# Recognition of the Acetylase RimI by a Small Helical Binder

A surface that mixes hydrophobic patches, exposed backbone and charged side chains poses a problem of compensation: polar groups that give up water on binding need suitable partners in its place. The ribosomal protein S18 acetylase RimI from Flavobacteriaceae presented such a surface to a 77-residue minibinder.

Target sequence: MKITYCSSKTEKELVQIVRLQQENLYHNVSNEEKLAEGFLTVEHTLQLLDQMGKVCSHTIAKDEQGNLAGYALSMHPSFKDDIEVLKPLFEVLDPLIAPEEKYMLMGQICVSKNHRKQGVFRGLYAHMKEQLKQEYDTIVTEIDALNNRSMQAHKAVGFEEMARYTANEQEWVVVRMQL

Starting binder: VTHFNLDPAERHLQKRFLRFRYAQDFDLNSDEEMEAFVRAFVDEVIADGDPEVAGLSREEMEALARIFLFVALNYDD

Folding the sequences together gives this model.
């Protein structure tokens, strides 16, 4: 199946991102289970995705039928106060990144269950890199230190470790890719 | 990266889950295999008698493990 990579442009595409986020996070989780556990992860409102996308378009992957195969969110550092759980990351980044370095945070990357093992993860980052290389110096994100598969996947696309920190009893590895 | 808003017991369960998932790096190809994996994980946690998660029911642990598993599959490229 052919996968096409592009920058997000429309509200319809943002709705598709929200839908895939919900499916990917809560697949086979009933509404009763969700309510009992509360909101367990960062969920982006359509409004926040729209605001972030106006500063820098998100990267999306589509199959030949127009279904969303995956996404990688572009989160400009000016949004650092909009997601509470990410504040410790920005506290670590502020002293480590030179004032003249322009970085874009990859806020969340997601691949549809139906499109796994087709290079979508790699393709999302390749498009994001191409989109940003003329204006930005680096892409930054963080990975749970215990998530070996994510660590290997990010190293394979060109990320290198720059720092580690502990917040909320979880160790995070901060990684950076040169553009 | 997916951040979870977890209390200490849930965070401890997540750490156990990631170690369990990646101790044997093999593919899960169906909903039935994923559910069996979740049950096997929770069976191990209960059998160990882990005091850090004593406040979580089996049902709660299974719900959390499903979420952790589905997010973890995101990186199977």
């Amino acid at each position: 199946m052919k996968i096409t990579y592009c920058s997000s442009k429309t509200e319809k595409e943002l709705v598709q991102i929200v839908r895939l986020q919900q499916e990917n996070l809560y697949h086979n989780v009933s509404n009763e289970e969700k309510l009992a556990e509360g909101f367990l992860t960062v969920e982006h409102t359509l409004q926040l995705l729209d605001q972030m996308g106006k500063v820098c378009s998100h990267t999306i992957a589509k199959d030949e039928q127009g279904n969303l195969a995956g996404y990688a969110l572009s989160m400009h550092p000016s949004f650092k106060d909009d997601i509470e759980v990410l504040k410790p990351l920005f506290e670590v980044l502020d002293p480590l990144i030179a004032p003249e370095e322009k970085y874009m945070l990859m806020g969340q990357i997601c691949v549809s269950k139906n499109h796994r093992k087709q290079g979508v993860f790699r393709g999302l980052y390749a498009h994001m890199k191409e989109q940003l290389k003329q204006e930005y110096d680096t892409i930054v994100t963080e990975i749970d230190a215990l998530n070996n598969r994510s660590m290997q996947a990010h190293k394979a696309v060109g990320f290198e470790e720059m720092a580690r920190y502990t917040a909320n009893e979880q160790e995070w590895v901060v990684v950076r890719m040169q553009l | 990266v997916t951040h979870f808003n977890l209390d200490p017991a849930e965070r401890h369960l997540q750490k156990r889950f990631l170690r369990f998932r990646y101790a044997q790096d093999f593919d899960l190809n169906s909903d039935e295999e994923m559910e069996a994996f979740v049950r096997a994980f929770v069976d191990e946690v209960i059998a160990d008698g882990d005091p850090e998660v004593a406040g979580l029911s089996r049902e709660e642990m299974e719900a959390l493990a499903r979420i952790f598993l589905f997010v973890a599959l995101n990186y199977d490229d």

All structures and binding effects described here were computed, and none was measured. Each mutant was compared with the reference, meaning the best design up to that point, initially the starting binder.

## Helix 3 and the loops

The pair Leu6 to Lys and Asp76 to Gln seemed to hurt predicted binding. The binder's Leu6 had only grazed the target's Leu40, whereas Asp76, in the tail after helix 3, had formed a backbone hydrogen bond with the target's Lys117 and a salt bridge with its Arg149. Losing an acid beside these basic residues may have been costly, but the mutant could not be placed reliably on the target.

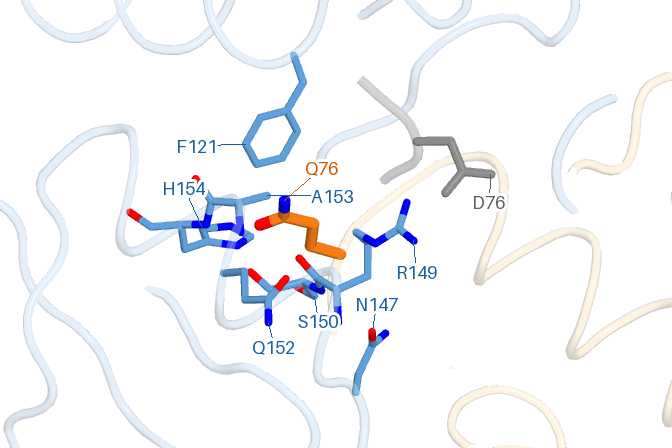
Asp76 to Gln, overlaid on the earlier pose, with the old side chain gray, the new one orange and target residues, including Phe121 and Arg149, blue. In every panel, a dashed line is a polar contact in that particular model; the text follows the consensus of the predictions, so the two can differ.

The mutant with Leu64 to Ser and Asn74 to Glu was expected to bind less avidly than the reference. In the binder's helix 3, Leu64 had rested on the target's Leu40, while Asn74 had touched the target's Cys110 and hydrogen-bonded to its Val111 backbone. No dependable complex emerged. Lost hydrophobic surface and a carboxylate pressed against backbone were both plausible causes.

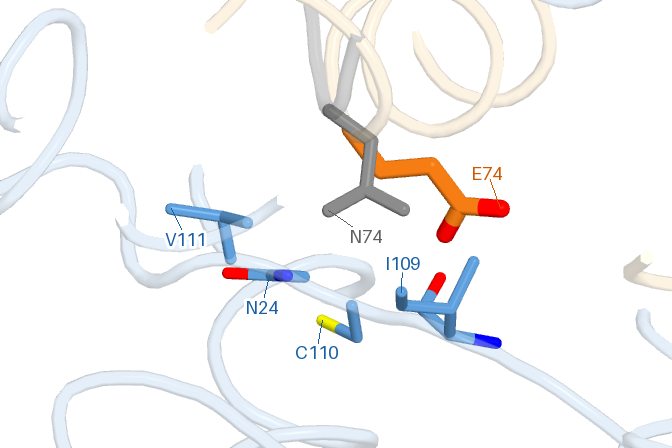
Asn74 to Glu beside the target's Asn24, Ile109, Cys110 and Val111.

## The amino terminus and the helical faces

For Val1 to Met with Arg21 to Asp, the computed verdict was strongly favorable. The binder's Val1 had lain against the target's Glu142 and Trp172; the longer, flexible Met kept Glu142 and reached the target's Leu86 and Gly107. In helix 1, Arg21 had lacked a steady partner, whereas Asp formed a salt bridge with the target's Arg149, which the binder's Asp76 released. Better filling and complementary charge probably both contributed. This mutant became the reference.

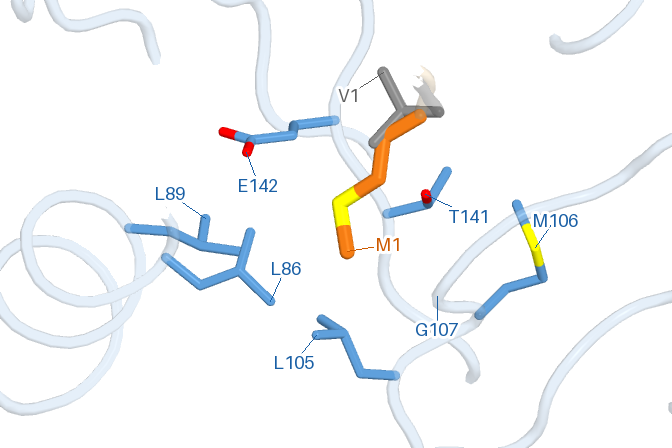
Val1 to Met among the target's Leu86, Leu89, Gly107 and Glu142.

The combination of Lys15 to Arg, Phe26 to Pro and Phe70 to Arg helped modelled binding. The binder's Arg15 stayed against the target's Leu146 and added a hydrogen bond to its Glu169 backbone. Arg70 likewise stayed against the target's Asn24 and bonded to its Glu23 backbone, despite approaching its positive Lys113. In the binder's loop, Pro26 largely gave up the contact that Phe had made with the target's Arg149. Arginine's ability to reach backbone carbonyls may have outweighed these costs. All three substitutions were carried forward.

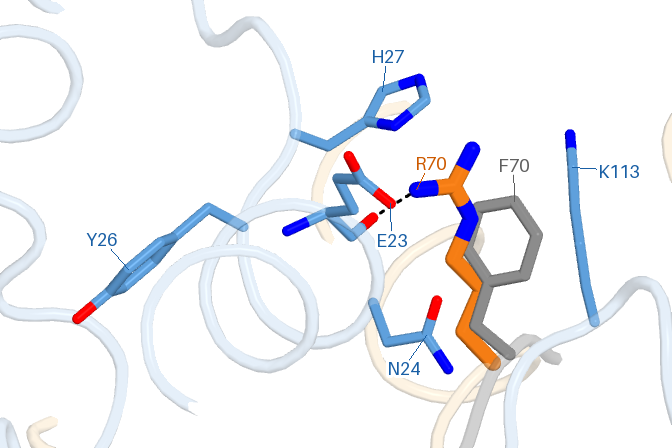
Phe70 to Arg near the target's Glu23, Asn24 and Lys113.

## The pocket around the target's Phe121

Carrying Met1 to Val and Tyr75 to Arg, the binder was predicted to attach far less firmly. Val gained a backbone hydrogen bond with the target's Gly107 but no longer reached its Leu86 and Leu89. The binder's Tyr75 had sat among the target's Phe121, Arg149, Ser150, Ala153 and His154. Arg bonded to Ser150 but lost His154 and brought a positive group beside Arg149. Either site could have accounted for the decline.

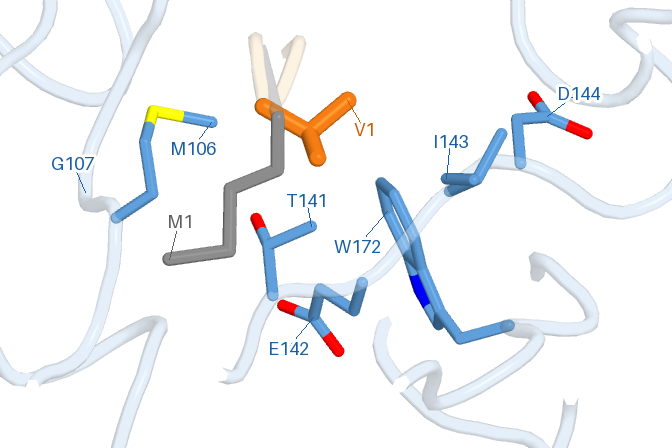
Met1 to Val beside the target's Gly107, Glu142 and Ile143.

After Tyr22 to Trp, Ile67 to Glu and Tyr75 to Leu, the computed affinity was much lower. Leu75 lost touch with the target's Ala153 and His154, suggesting an underfilled pocket. Trp22 leaned on the target's Arg149, where Tyr had met its Asn148, and Glu67 set a charge against the target's Tyr26 and Leu40, in a region Ile had only brushed. These effects could not be separated.

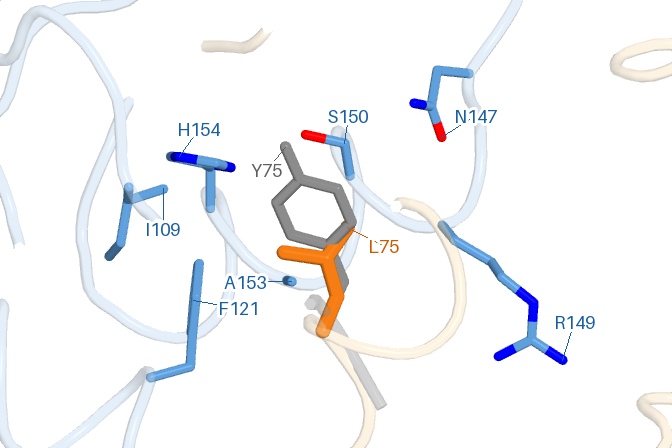
Tyr75 to Leu among the target's Phe121, Arg149, Ala153 and His154.

Glu59 to Leu with Tyr75 to Met appeared to weaken binding in the model. The binder's position 59 lost only a glancing contact with the target's Ser30, and Met75 touched the same residues as Tyr had. A flexible chain may have filled the pocket less snugly than a flat ring, although the binder's Asp76 also lost a salt bridge with the target's Arg116. The reference stood.

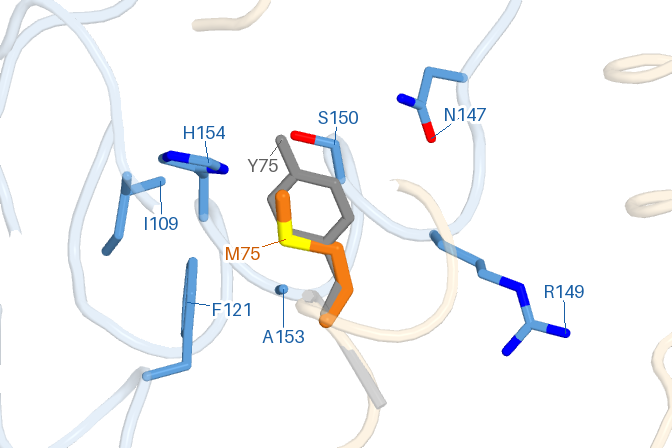
Tyr75 to Met with the target's Phe121, Ser150, Ala153 and His154.

## The terminal loops

The mutant bearing His3 to Phe, Leu18 to Phe and Asn74 to His was predicted to bind less avidly. The binder's His3 had nestled against the target's Val85, Leu86 and Trp172, hydrogen-bonding to its Glu142 and, through the main chain, its Thr41 and Val42. Phe, whose ring cannot make the Glu142 bond, met only the target's Leu40, and the binder's Met1 lost its leucine contacts. This disturbance seemed the likeliest cause, since Phe18 kept the old partners, though His74 also dropped a bond to the target's Ile109 backbone.

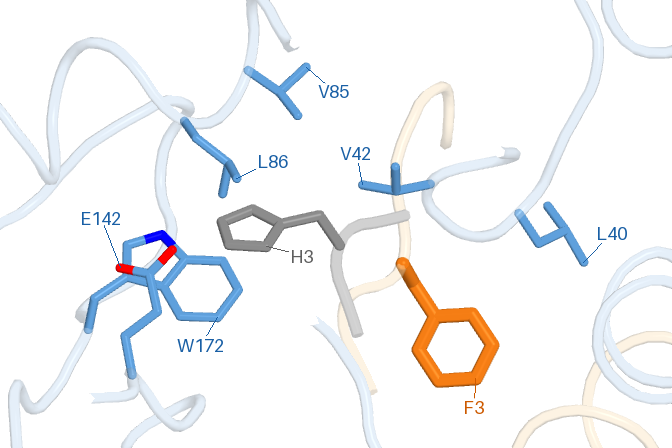
His3 to Phe near the target's Leu40, Val85, Glu142 and Trp172.

On His3 to Ile, Glu60 to Gln and Asp77 to His, the modelled verdict was unfavorable. Ile3 still touched the target's Val85 and Trp172 but made none of the histidine's hydrogen bonds. The binder's Glu60 had scarcely been engaged. Its Asp77, however, had bonded along the target's backbone from Gln118 to Arg122 and formed a salt bridge with that arginine, while His found no lasting contact. Backbone amides at the start of a helix commonly welcome an anion, which probably explained the fit of Asp.

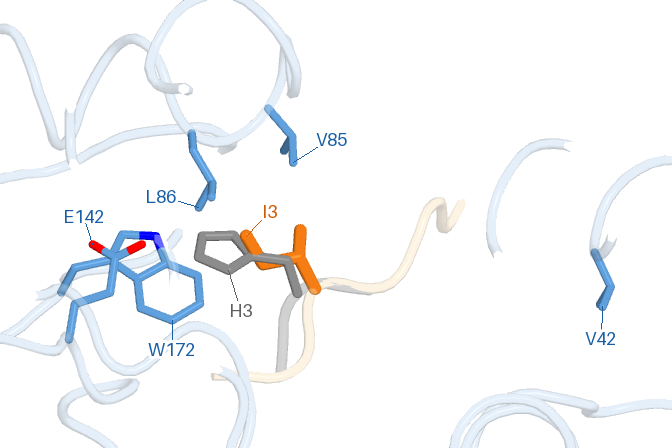
His3 to Ile beside the target's Val42, Val85, Glu142 and Trp172.

Together, Leu6 to Gln, Asn29 to Tyr and Asp76 to Tyr hurt predicted binding severely. The binder's Leu6 had lacked a stable contact, but Asn29 and Asp76 had both hydrogen-bonded to the target's Lys117, and Asp76 had paired with the target's Arg116. Bulky neutral rings may have suited this basic loop poorly, though the mutant's position was too uncertain to tell.

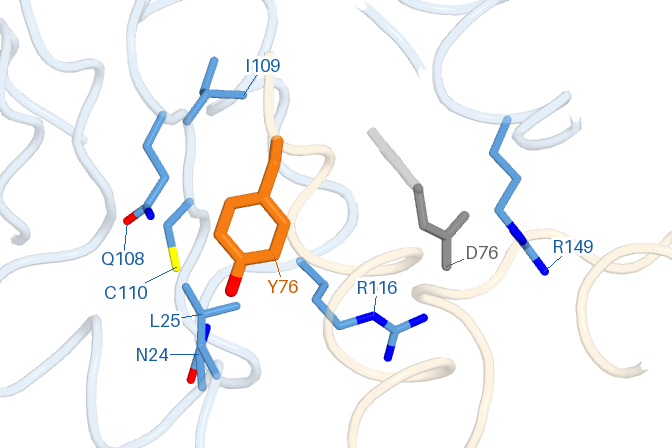
Asp76 to Tyr, overlaid on the earlier pose, with the target's Cys110, Arg116 and Arg149.

## The last turns of helix 3

With Arg70 to Ala and Tyr75 to Phe, the binder was expected to attach about as firmly as before. Ala70 gave up the bond to the target's Glu23 backbone but also removed a like charge near its Lys113, perhaps an even trade. Phe75 kept the pocket contacts except the target's Ala153, suggesting that the ring mattered more than the hydroxyl. Neither substitution was adopted.

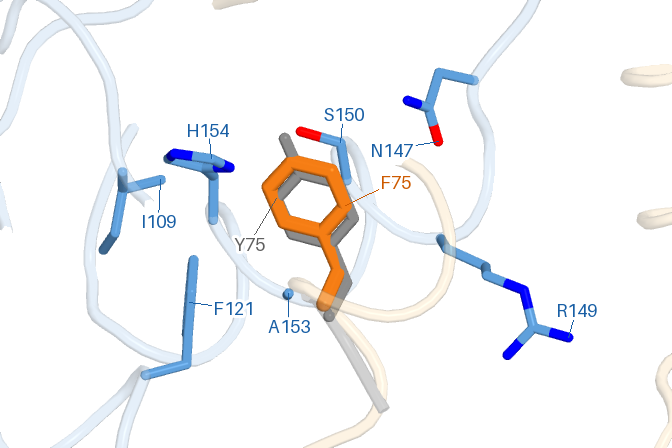
Tyr75 to Phe among the target's Phe121, Arg149, Ser150 and His154.

Following Asn74 to Ile and Tyr75 to Phe, the predicted affinity was essentially unchanged. Phe75 retained all of the tyrosine's neighbors. Ile74 lost the hydrogen bonds to the target's Ile109 and Val111 backbone but lay against its Cys110 and Val111, so nonpolar contact may have compensated. The reference was retained.

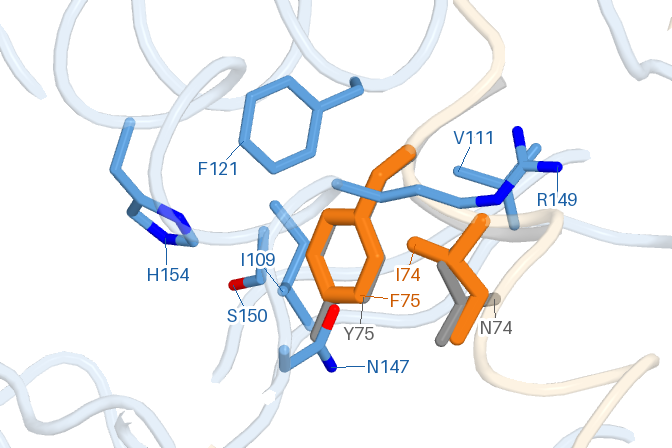
Tyr75 to Phe and Asn74 to Ile beside the target's Ile109, Val111 and Phe121.

## Helix 1 and the chain ends

Phe4 to Ala with Arg66 to Met seemed to impair computed binding. The binder's position 66 made no steady contact in either form. Ala4 still touched the target's Leu40, but the binder's Met1 lost the target's Leu89, and His3 its bond to the target's Thr41. The larger Phe may have braced the amino-terminal loop.

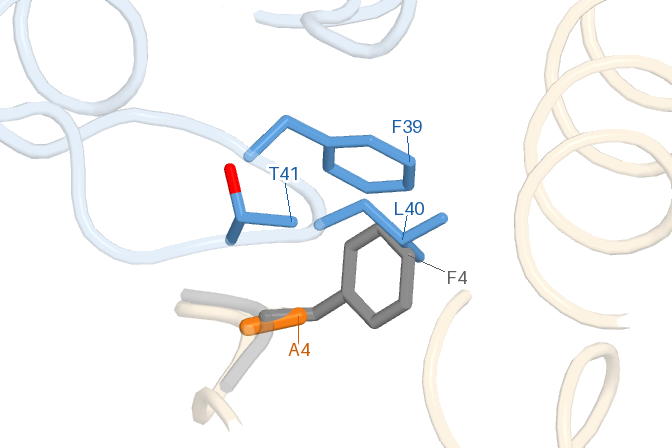
Phe4 to Ala against the target's Phe39, Leu40 and Thr41.

The mutant with Arg11 to Asn and Tyr22 to Asn was expected to bind more avidly than the reference. Asn22 preserved contact with the target's Asn148 and added a hydrogen bond to its Leu146 backbone, a natural role for a short amide. Asn11 largely let go of the target's Gln170, to which Arg had bonded, while the binder's Arg15 exchanged its bond to the target's Glu169 backbone for a salt bridge with the target's Asp144. Either rearrangement might have supplied the gain, and both substitutions entered the reference.

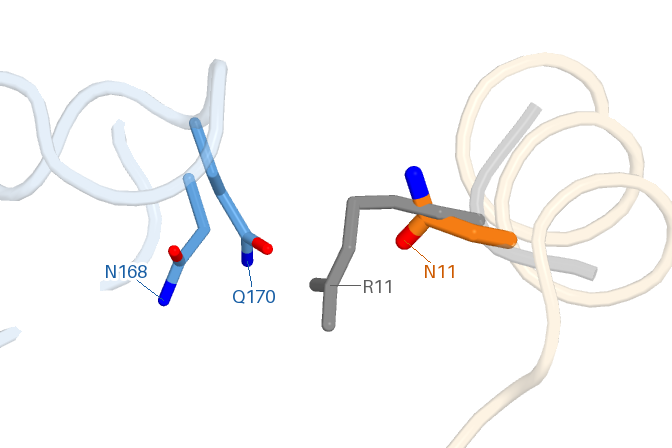
Arg11 to Asn near the target's Asn168 and Gln170.

For Met1 to Thr with Tyr75 to Leu, the predicted verdict was strongly unfavorable. The binder's Met1 had reached the target's Leu86 and Leu89, and Tyr75 had spanned the pocket from the target's Phe121 to its His154. No trustworthy arrangement was obtained, but shortening both side chains plausibly loosened both anchors.

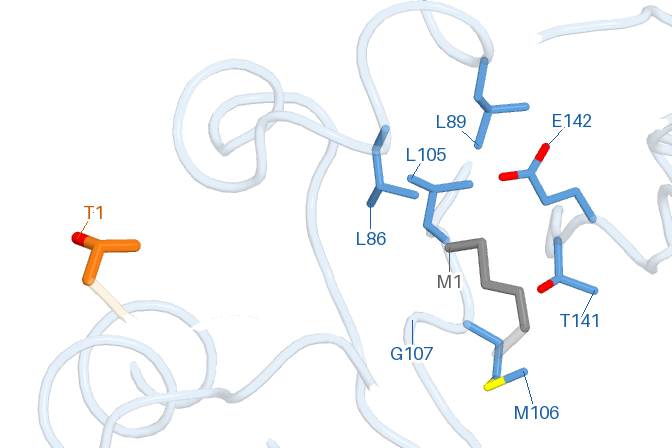
Met1 to Thr, overlaid on the earlier pose, with the target's Leu86, Leu89 and Glu142.

The set Arg70 to Ser, Asp76 to Lys and Asp77 to Thr hurt modelled binding. The binder shifted, with Ser70 bonding to the target's backbone at Asn24 in place of Glu23. Lys76 left the target's Arg116 and Lys117 and lay near its like-charged Arg149. Thr77 kept only a contact with the target's Phe121. Loss of the acidic tail's network was the most probable explanation.

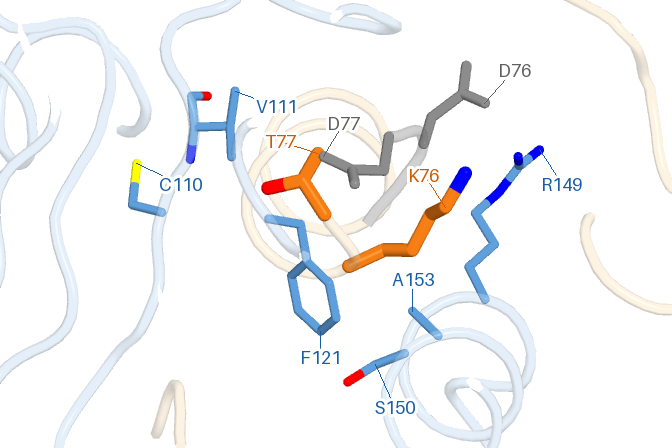
Asp77 to Thr and Asp76 to Lys, with the old binder overlaid on the new pose, near the target's Phe121 and Arg149.

Bearing Gln14 to Tyr and Asp21 to Trp, the binder was predicted to hold on less firmly. Its position 14 stayed at the fringe, near the target's Asp144. Trp21 still lay against the target's Arg149 but could not form the salt bridge, suggesting that charge served better than bulk there.

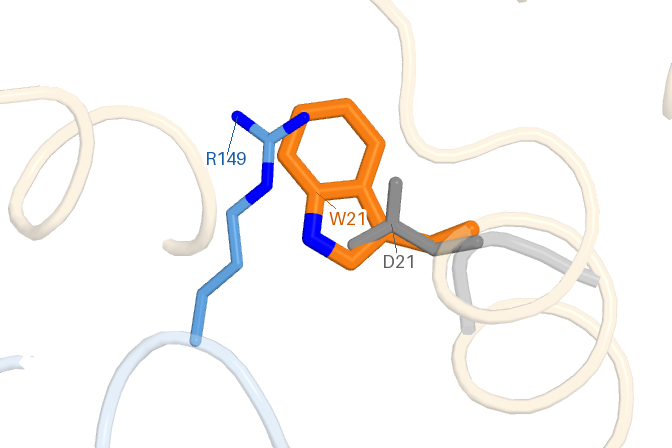
Asp21 to Trp beside the target's Arg149.

After Met1 to Ile, Asp21 to Glu and Asn22 to Ser, the computed affinity was lower. The branched Ile1 touched the target's Leu105 in place of its Leu89. Glu21 kept the salt bridge with the target's Arg149 but no longer lay against it, and Ser22 kept the bond to the target's Leu146 backbone but lost its Asn148. Small losses of fit may have accumulated despite the similar chemistry.

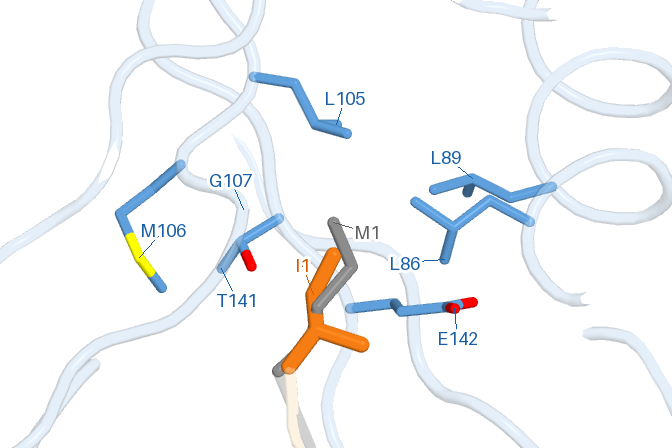
Met1 to Ile among the target's Leu86, Leu89, Leu105 and Gly107.

## The interface as a whole

The best design carried Val1 to Met, Arg11 to Asn, Lys15 to Arg, Arg21 to Asp, Tyr22 to Asn, Phe26 to Pro and Phe70 to Arg. It was predicted, with a confidently modelled interface, to bind far better than the starting binder.

Its sequence: MTHFNLDPAENHLQRRFLRFDNAQDPDLNSDEEMEAFVRAFVDEVIADGDPEVAGLSREEMEALARIFLRVALNYDD

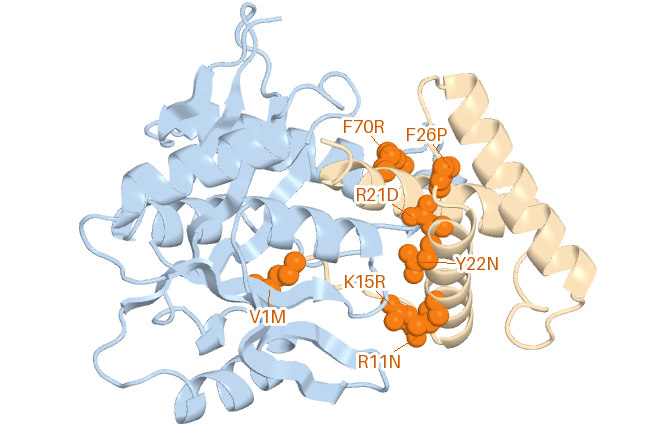
The final complex, with the target pale blue, the binder pale orange and side chains that differ from the start as orange spheres.

Because substitutions always came in groups, preferences at single positions remained inferences. The predictions favored a binder anchored at both ends. At the amino terminus, they preferred a long, unbranched Met1 reaching the target's Leu86 and Leu89, a hydrogen-bonding His3 facing its Glu142, and a bulky Phe4 on its Leu40. At the other end, they preferred Tyr or Phe at position 75, followed by Asp76 and Asp77 to meet the target's basic residues and exposed backbone.

Between these anchors, the favored binder had Arg15 near the target's Asp144, Asp21 against its Arg149 and Asn22 at its Leu146 backbone. Ala70 and Ile74 were each tolerated alongside Phe75. The predictions argued against short or branched residues at position 1, nonpolar replacements for His3, a small residue at 4, a nonaromatic residue at 75, and loss of the acids at 21, 76 and 77.